Biochemist: The target is an RNA-binding protein from Mesorhizobium, or possibly one domain of it: MSLSRCRGVYWPADLNMLQRVFERLCTERRLAKKDRDQRDRLAMEVFQVFDDGTKDEAELLRAISKRRQA

The starting binder is this nanobody: EVKLVESGGGLVQPGGSLRLSCAASGGPHLFYAMGWYRQTPGKQRDLVADISPSGSTNYGDSVKGRFTISRDNTKNTVYLQMNSLKPEDTAVYYCARGFGFVLSGDPDDVDYWGQGTQVTVSS

Here is the predicted structure of the unmutated complex.
Amino acid sequence: MSLSRCRGVYWPADLNMLQRVFERLCTERRLAKKDRDQRDRLAMEVFQVFDDGTKDEAELLRAISKRRQA
Amino acid sequence: EVKLVESGGGLVQPGGSLRLSCAASGGPHLFYAMGWYRQTPGKQRDLVADISPSGSTNYGDSVKGRFTISRDNTKNTVYLQMNSLKPEDTAVYYCARGFGFVLSGDPDDVDYWGQGTQVTVSS
């Protein structure tokens, strides 16, 4: 068993939840599919915050939204 | 720039095996779903298999049990092991990267396509 703590091991339900969080944040930030650099940074942040221990959908949204409001 | 390069296609007899590779470069591909679609002339591209960033897999009904998708994150490469090949598997196979963490089978969910590799299954 890898002890890398979520370095590529996610349950399907978690991935579906992370997808929902990612899509909602893209909508809130008005990121179109062609805004690739911003979308890439957001995707990395979503996974990082989840890997750091925030596993709840509402907490993920709150934690990531507060810092990116321009 | 994102680049997806397929290899490993070819001609094989029914019952044979092939292993397709997709080398991905130019982006943070580890965070996105990747997969394989296939297309025959006159038809739209159909999802064959996909693999999530974590290694979770999904397969089309016609290939389940015969094909295995995997990814090597250290090489940014996705593989499709195709066993027990049938003439119906003859198609151009495209590597694909999604906009998110899963692929839905809808080609519109694909952000980047490879150029395709021909797989032909005939005696």

What does the site look like?

Structural biologist: It is mostly helical. The target offers hydrophobic side chains at Leu15, Leu18, Phe22, Ala43, Met44 and Phe47, alongside polar Gln19 and charged Lys33, Arg36 and Asp40. Numbering runs sequentially along each chain, not by an antibody scheme. All structures and binding effects here come from computation, not measurement.

Biochemist: What does p.Ser54Gln do in the binder's CDR2?

Structural biologist: The mutant ranks about level with the start, which remains the running best. Neither has a reliable predicted placement on the target, so there are no contacts to compare.

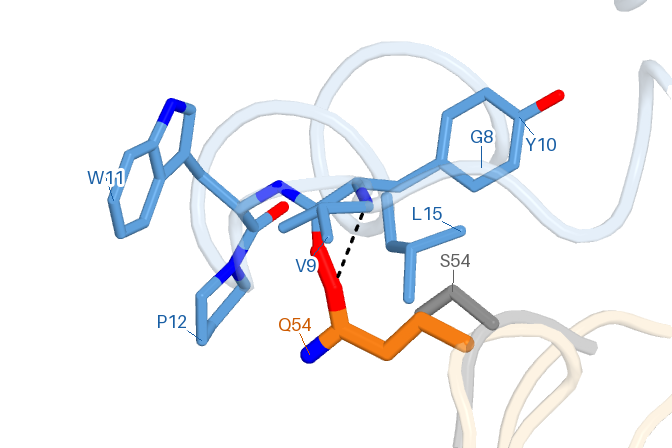
Close-up of p.Ser54Gln, with the old side chain gray, the new one orange and target residues, including Trp11, Pro12 and Leu15, blue. Dashes in these pictures mark polar contacts in a single prediction; some don't hold up in repeat predictions, and the text doesn't count them.

Biochemist: And p.Phe101Tyr, in CDR3?

Structural biologist: The rank is essentially unchanged, so Phe101 stays. Adding a hydroxyl to the ring leaves the binding mode unresolved.

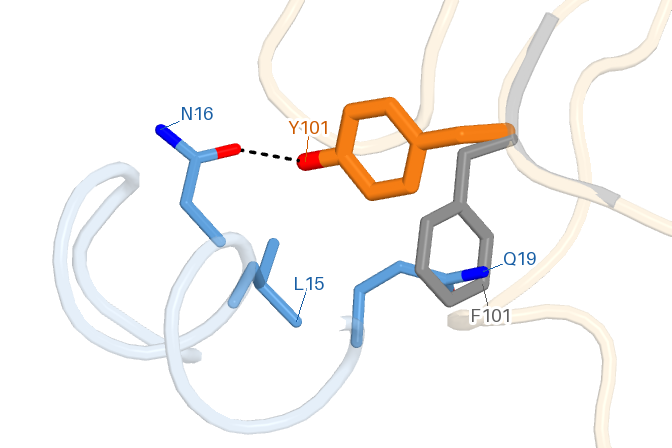
The p.Phe101Tyr site with target Leu15, Asn16 and Gln19, the old binder laid onto the new pose.

Biochemist: What about p.Arg97Lys, also in CDR3?

Structural biologist: It ranks lower than the start and is dropped. Lysine keeps the charge but offers fewer hydrogen-bond donors, although without a trustworthy pose the cause stays open.

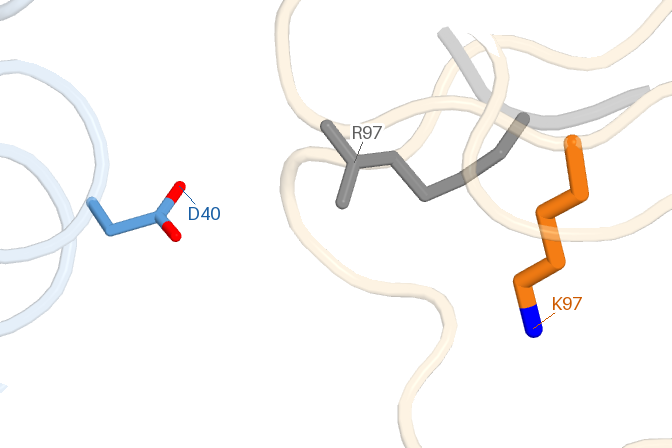
Close-up of p.Arg97Lys with target Asp40.

Biochemist: How does p.Pro53Ala in CDR2 fare with p.Gly100Leu in CDR3?

Structural biologist: This mutant ranks far higher and becomes the running best. A credible pose appears, with binder Ala53 against target Leu15 and binder Leu100 against target Gln19. Proline restricts a backbone and glycine loosens it, so replacing them may reshape the loops, but neither mutation can be credited alone.

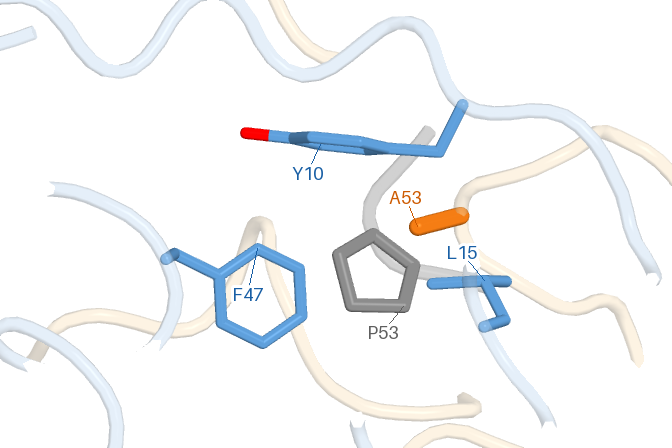
Close-up of p.Pro53Ala with target Tyr10, Leu15 and Phe47.

Biochemist: On that background, what about p.Ser54Arg with p.Tyr112Ser in CDR3?

Structural biologist: The pair ranks far lower and is discarded. In the running best, Ser54 rests on target Pro12 and Leu15, and Tyr112 on target Arg36; the mutant has no dependable pose. Arginine might crowd a nonpolar patch, or serine might leave Arg36 without a ring to lean on.

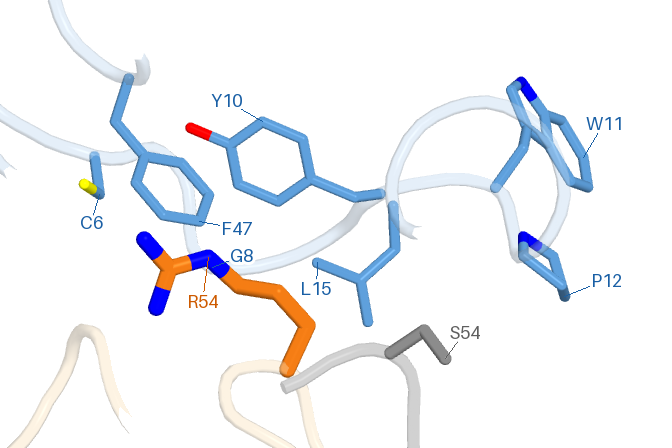
Close-up of p.Ser54Arg with target Trp11, Pro12 and Leu15.

Biochemist: What happens with p.Phe101Gln?

Structural biologist: It ranks far lower, so phenylalanine stays. Binder Phe101 nestles among target Leu18, Gln19, Phe22, Ala43 and Phe47, and makes a backbone hydrogen bond to Gln19. With glutamine the placement becomes uncertain, probably because a polar amide suits this largely hydrophobic patch poorly.

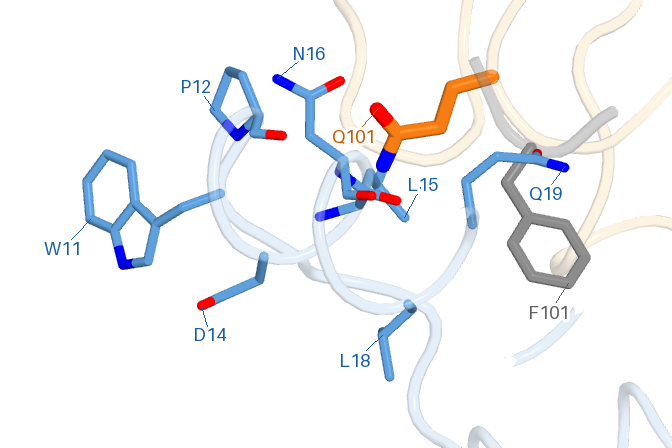
The p.Phe101Gln mutant laid onto the earlier design's pose, with target Leu15, Leu18 and Gln19.

Biochemist: And p.Phe31Arg in CDR1 together with p.Val102Ala in CDR3?

Structural biologist: They also rank far lower, and neither is kept. Phe31 had covered target Cys6, Ala43, Met44 and Phe47, while Val102 met target Leu15 and Gln19. No convincing pose remains. Both mutations remove hydrophobic surface, so either could be responsible.

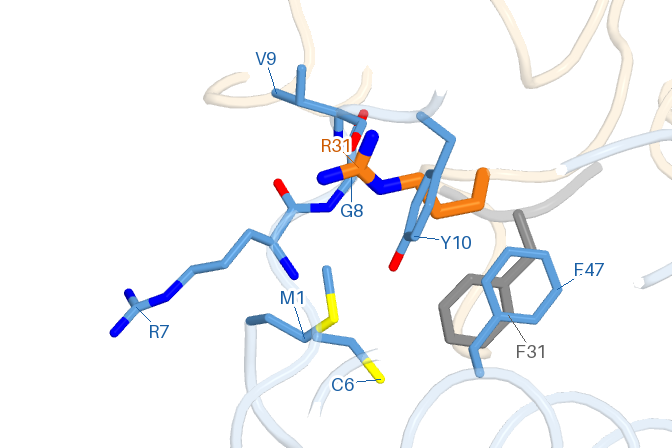
The p.Phe31Arg site with target Cys6, Tyr10 and Phe47, the mutant laid onto the earlier design's pose.

Biochemist: What does p.Ala53Ile do?

Structural biologist: The rank holds about steady, and Ala53 stays. Isoleucine keeps target Leu15 and reaches Tyr10. Binder Leu100 gains target Phe22 and Glu23, and binder Val102 trades packing on Gln19 for a backbone hydrogen bond. However, binder Ser54 loses target Pro12, and binder Asp109 loses its salt bridge to target Lys33. The gains and losses may cancel.

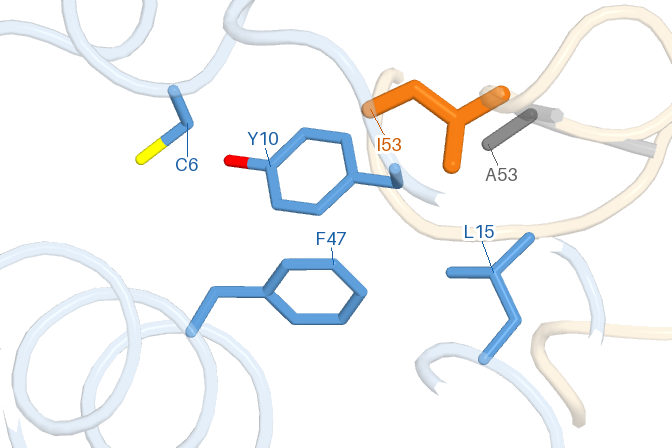
Close-up of p.Ala53Ile with target Tyr10 and Leu15.

Biochemist: How about p.Phe101Asp with p.Asp111Tyr, both in CDR3?

Structural biologist: That mutant ranks far lower and is set aside. It can no longer be placed reliably. Aspartate puts a charge where Phe101 met hydrophobic residues, while tyrosine replaces Asp111, which held target Arg36 through a salt bridge and a backbone hydrogen bond. Both changes are plausibly costly.

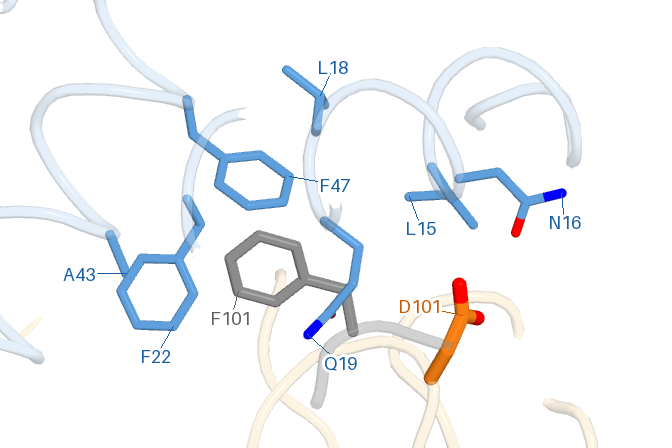
Close-up of p.Phe101Asp with target Leu18, Gln19, Phe22, Ala43 and Phe47.

Biochemist: And p.Phe31Tyr?

Structural biologist: It ranks higher, giving a new running best. Tyr31 keeps target Met44 and Phe47 but gives up Cys6 and Ala43, and the salt bridge from binder Asp109 to target Lys33 disappears. Aromatic packing survives, but these contacts don't explain the gain.

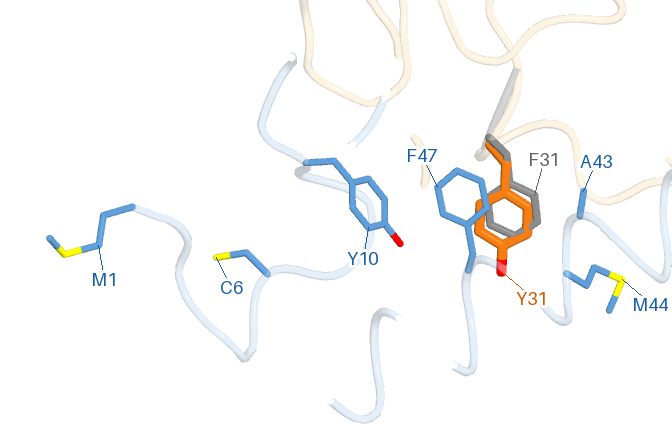
Close-up of p.Phe31Tyr with target Cys6, Ala43, Met44 and Phe47.

Biochemist: What comes of p.Leu100Ser?

Structural biologist: Serine ranks higher and is carried forward. Leu100 lay against target Gln19, whereas Ser100 only grazes it. A small polar residue may be comfortable beside that amide, but the contacts offer no clear reason for the rise.

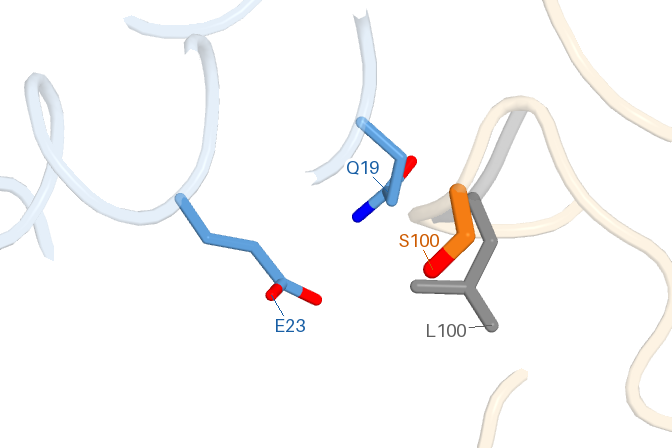
Close-up of p.Leu100Ser with target Gln19 and Glu23.

Biochemist: What about p.Leu30Arg in CDR1 with p.Val102Leu?

Structural biologist: Together they rank higher, and both join the running best. Binder position 30 makes no lasting target contact with either side chain. Leu102 retains valine's contacts with target Leu15 and Gln19 and adds Asn16. Its longer reach may help, though its effect can't be separated from that of Arg30.

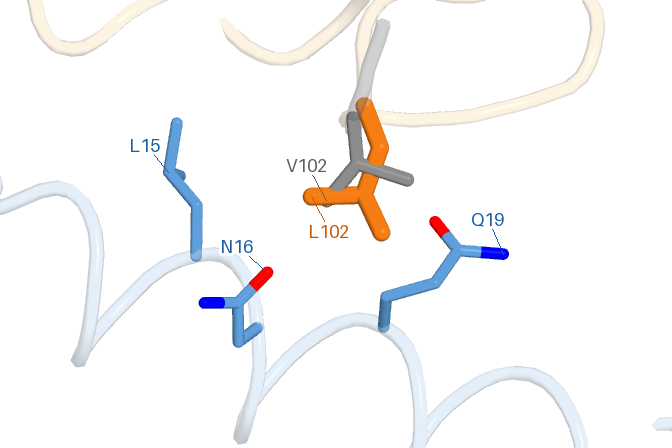
Close-up of p.Val102Leu with target Leu15, Asn16 and Gln19.

Biochemist: How does p.Pro28Arg fare in CDR1?

Structural biologist: It ranks far lower, so proline stays. Pro28 sits against target Asp40 and Met44, while Arg28 keeps only Met44 and forms no salt bridge with Asp40. Binder Asp109 regains its bridge to target Lys33 without rescuing the mutant. Proline's compact, rigid ring may fit this spot better.

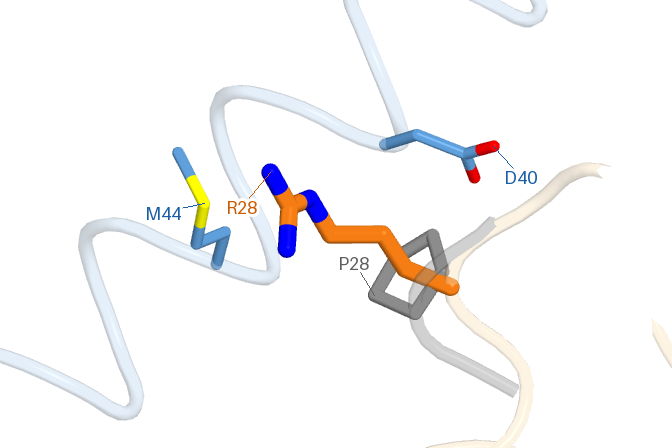
Close-up of p.Pro28Arg with target Asp40 and Met44.

Biochemist: And p.Asp111Thr?

Structural biologist: This mutant ranks far lower too, and is dropped. The salt bridge and backbone hydrogen bond to target Arg36 both vanish, and Thr111 merely brushes target Asp40. As a single mutation, it suggests that the pairing with Arg36 matters in its own right.

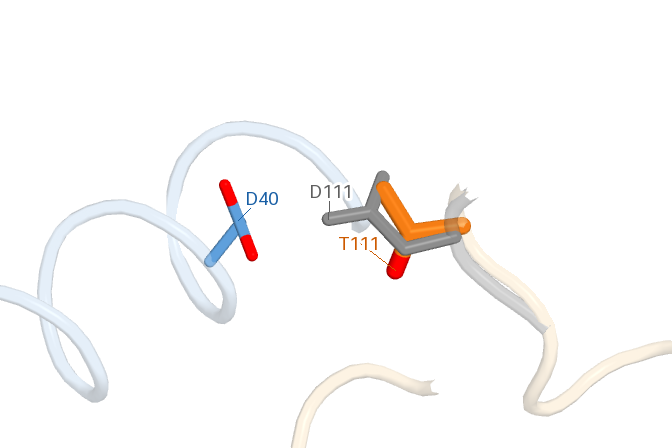
The p.Asp111Thr site with target Asp40, the old binder laid onto the new pose.

Biochemist: What does p.Ser100Leu do in the current background?

Structural biologist: It ranks about the same, so Ser100 stays. In the running best, serine now hydrogen-bonds to target Gln19. Leucine instead lies against target Gln19, Phe22 and Glu23, and binder Leu102 gains a backbone hydrogen bond to Gln19. Serine's earlier advantage therefore seems to depend on the surrounding sequence.

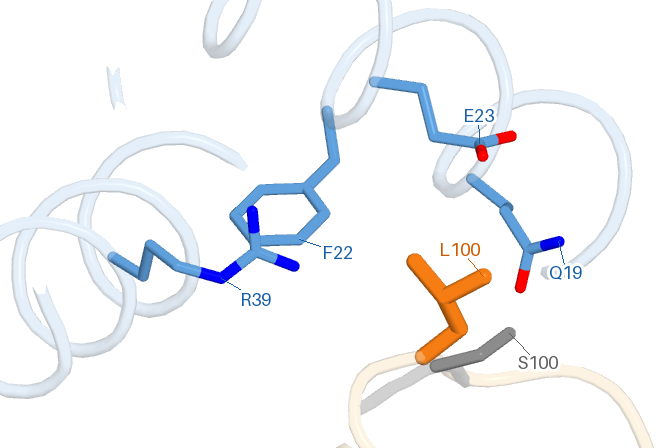
Close-up of p.Ser100Leu with target Gln19, Phe22 and Glu23.

Biochemist: What about p.Pro28Ser?

Structural biologist: Serine ranks lower and is not kept. It only skims target Asp40 and Met44, where proline packed, although binder Tyr31 picks up target Ala43. With both a long and a small replacement losing ground, proline's shape or backbone restraint probably matters.

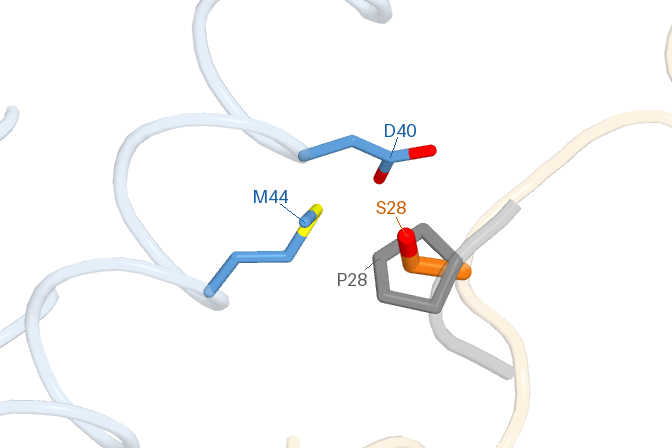
Close-up of p.Pro28Ser with target Asp40 and Met44.

Biochemist: Which design is best overall?

Structural biologist: The one carrying p.Leu30Arg, p.Phe31Tyr, p.Pro53Ala, p.Gly100Ser and p.Val102Leu. It ranks far higher than the start and has a confidently predicted interface. Its sequence is: EVKLVESGGGLVQPGGSLRLSCAASGGPHRYYAMGWYRQTPGKQRDLVADISASGSTNYGDSVKGRFTISRDNTKNTVYLQMNSLKPEDTAVYYCARGFSFLLSGDPDDVDYWGQGTQVTVSS

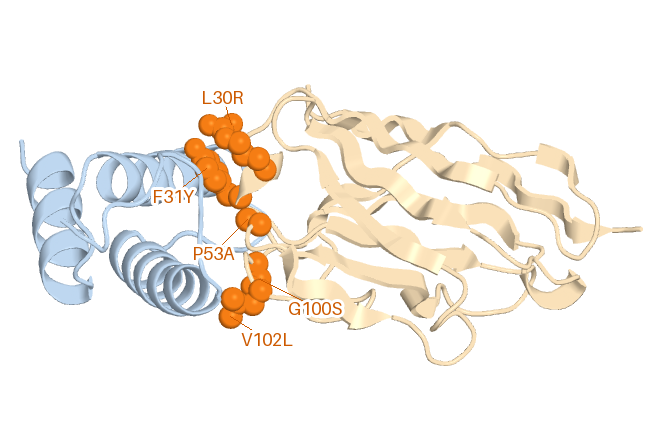
The whole final complex, with the target pale blue, the binder pale orange and side chains that differ from the start as orange spheres.

Biochemist: So what does this target want from a binder?

Structural biologist: The predictions favor a hydrophobic center supported by charge pairs. In CDR3, that means Phe101 against target Leu18, Phe22, Ala43 and Phe47, acidic Asp111 paired with target Arg36, and Arg97 bridging to target Asp40. In CDR1, they favor Pro28 and an aromatic residue at 31, preferably tyrosine, by target Met44.

Around that center, binder Ala53, Ser54 and Leu102 cover target Leu15, while binder Tyr32, Phe99 and Tyr112 meet target Asp40, Lys33 and Arg36 respectively, though their separate contributions are unknown. Position 53 accepts alanine or isoleucine, and serine at 100 does at least as well as leucine.

The predictions disfavor glutamine at 101, lysine at 97, and the tested replacements of Pro28 and Asp111. Aspartate at 101, arginine at 31 or 54, and smaller residues at 102 or 112 are suspect, but only from paired mutations. Extra contacts alone do not promise stronger predicted binding.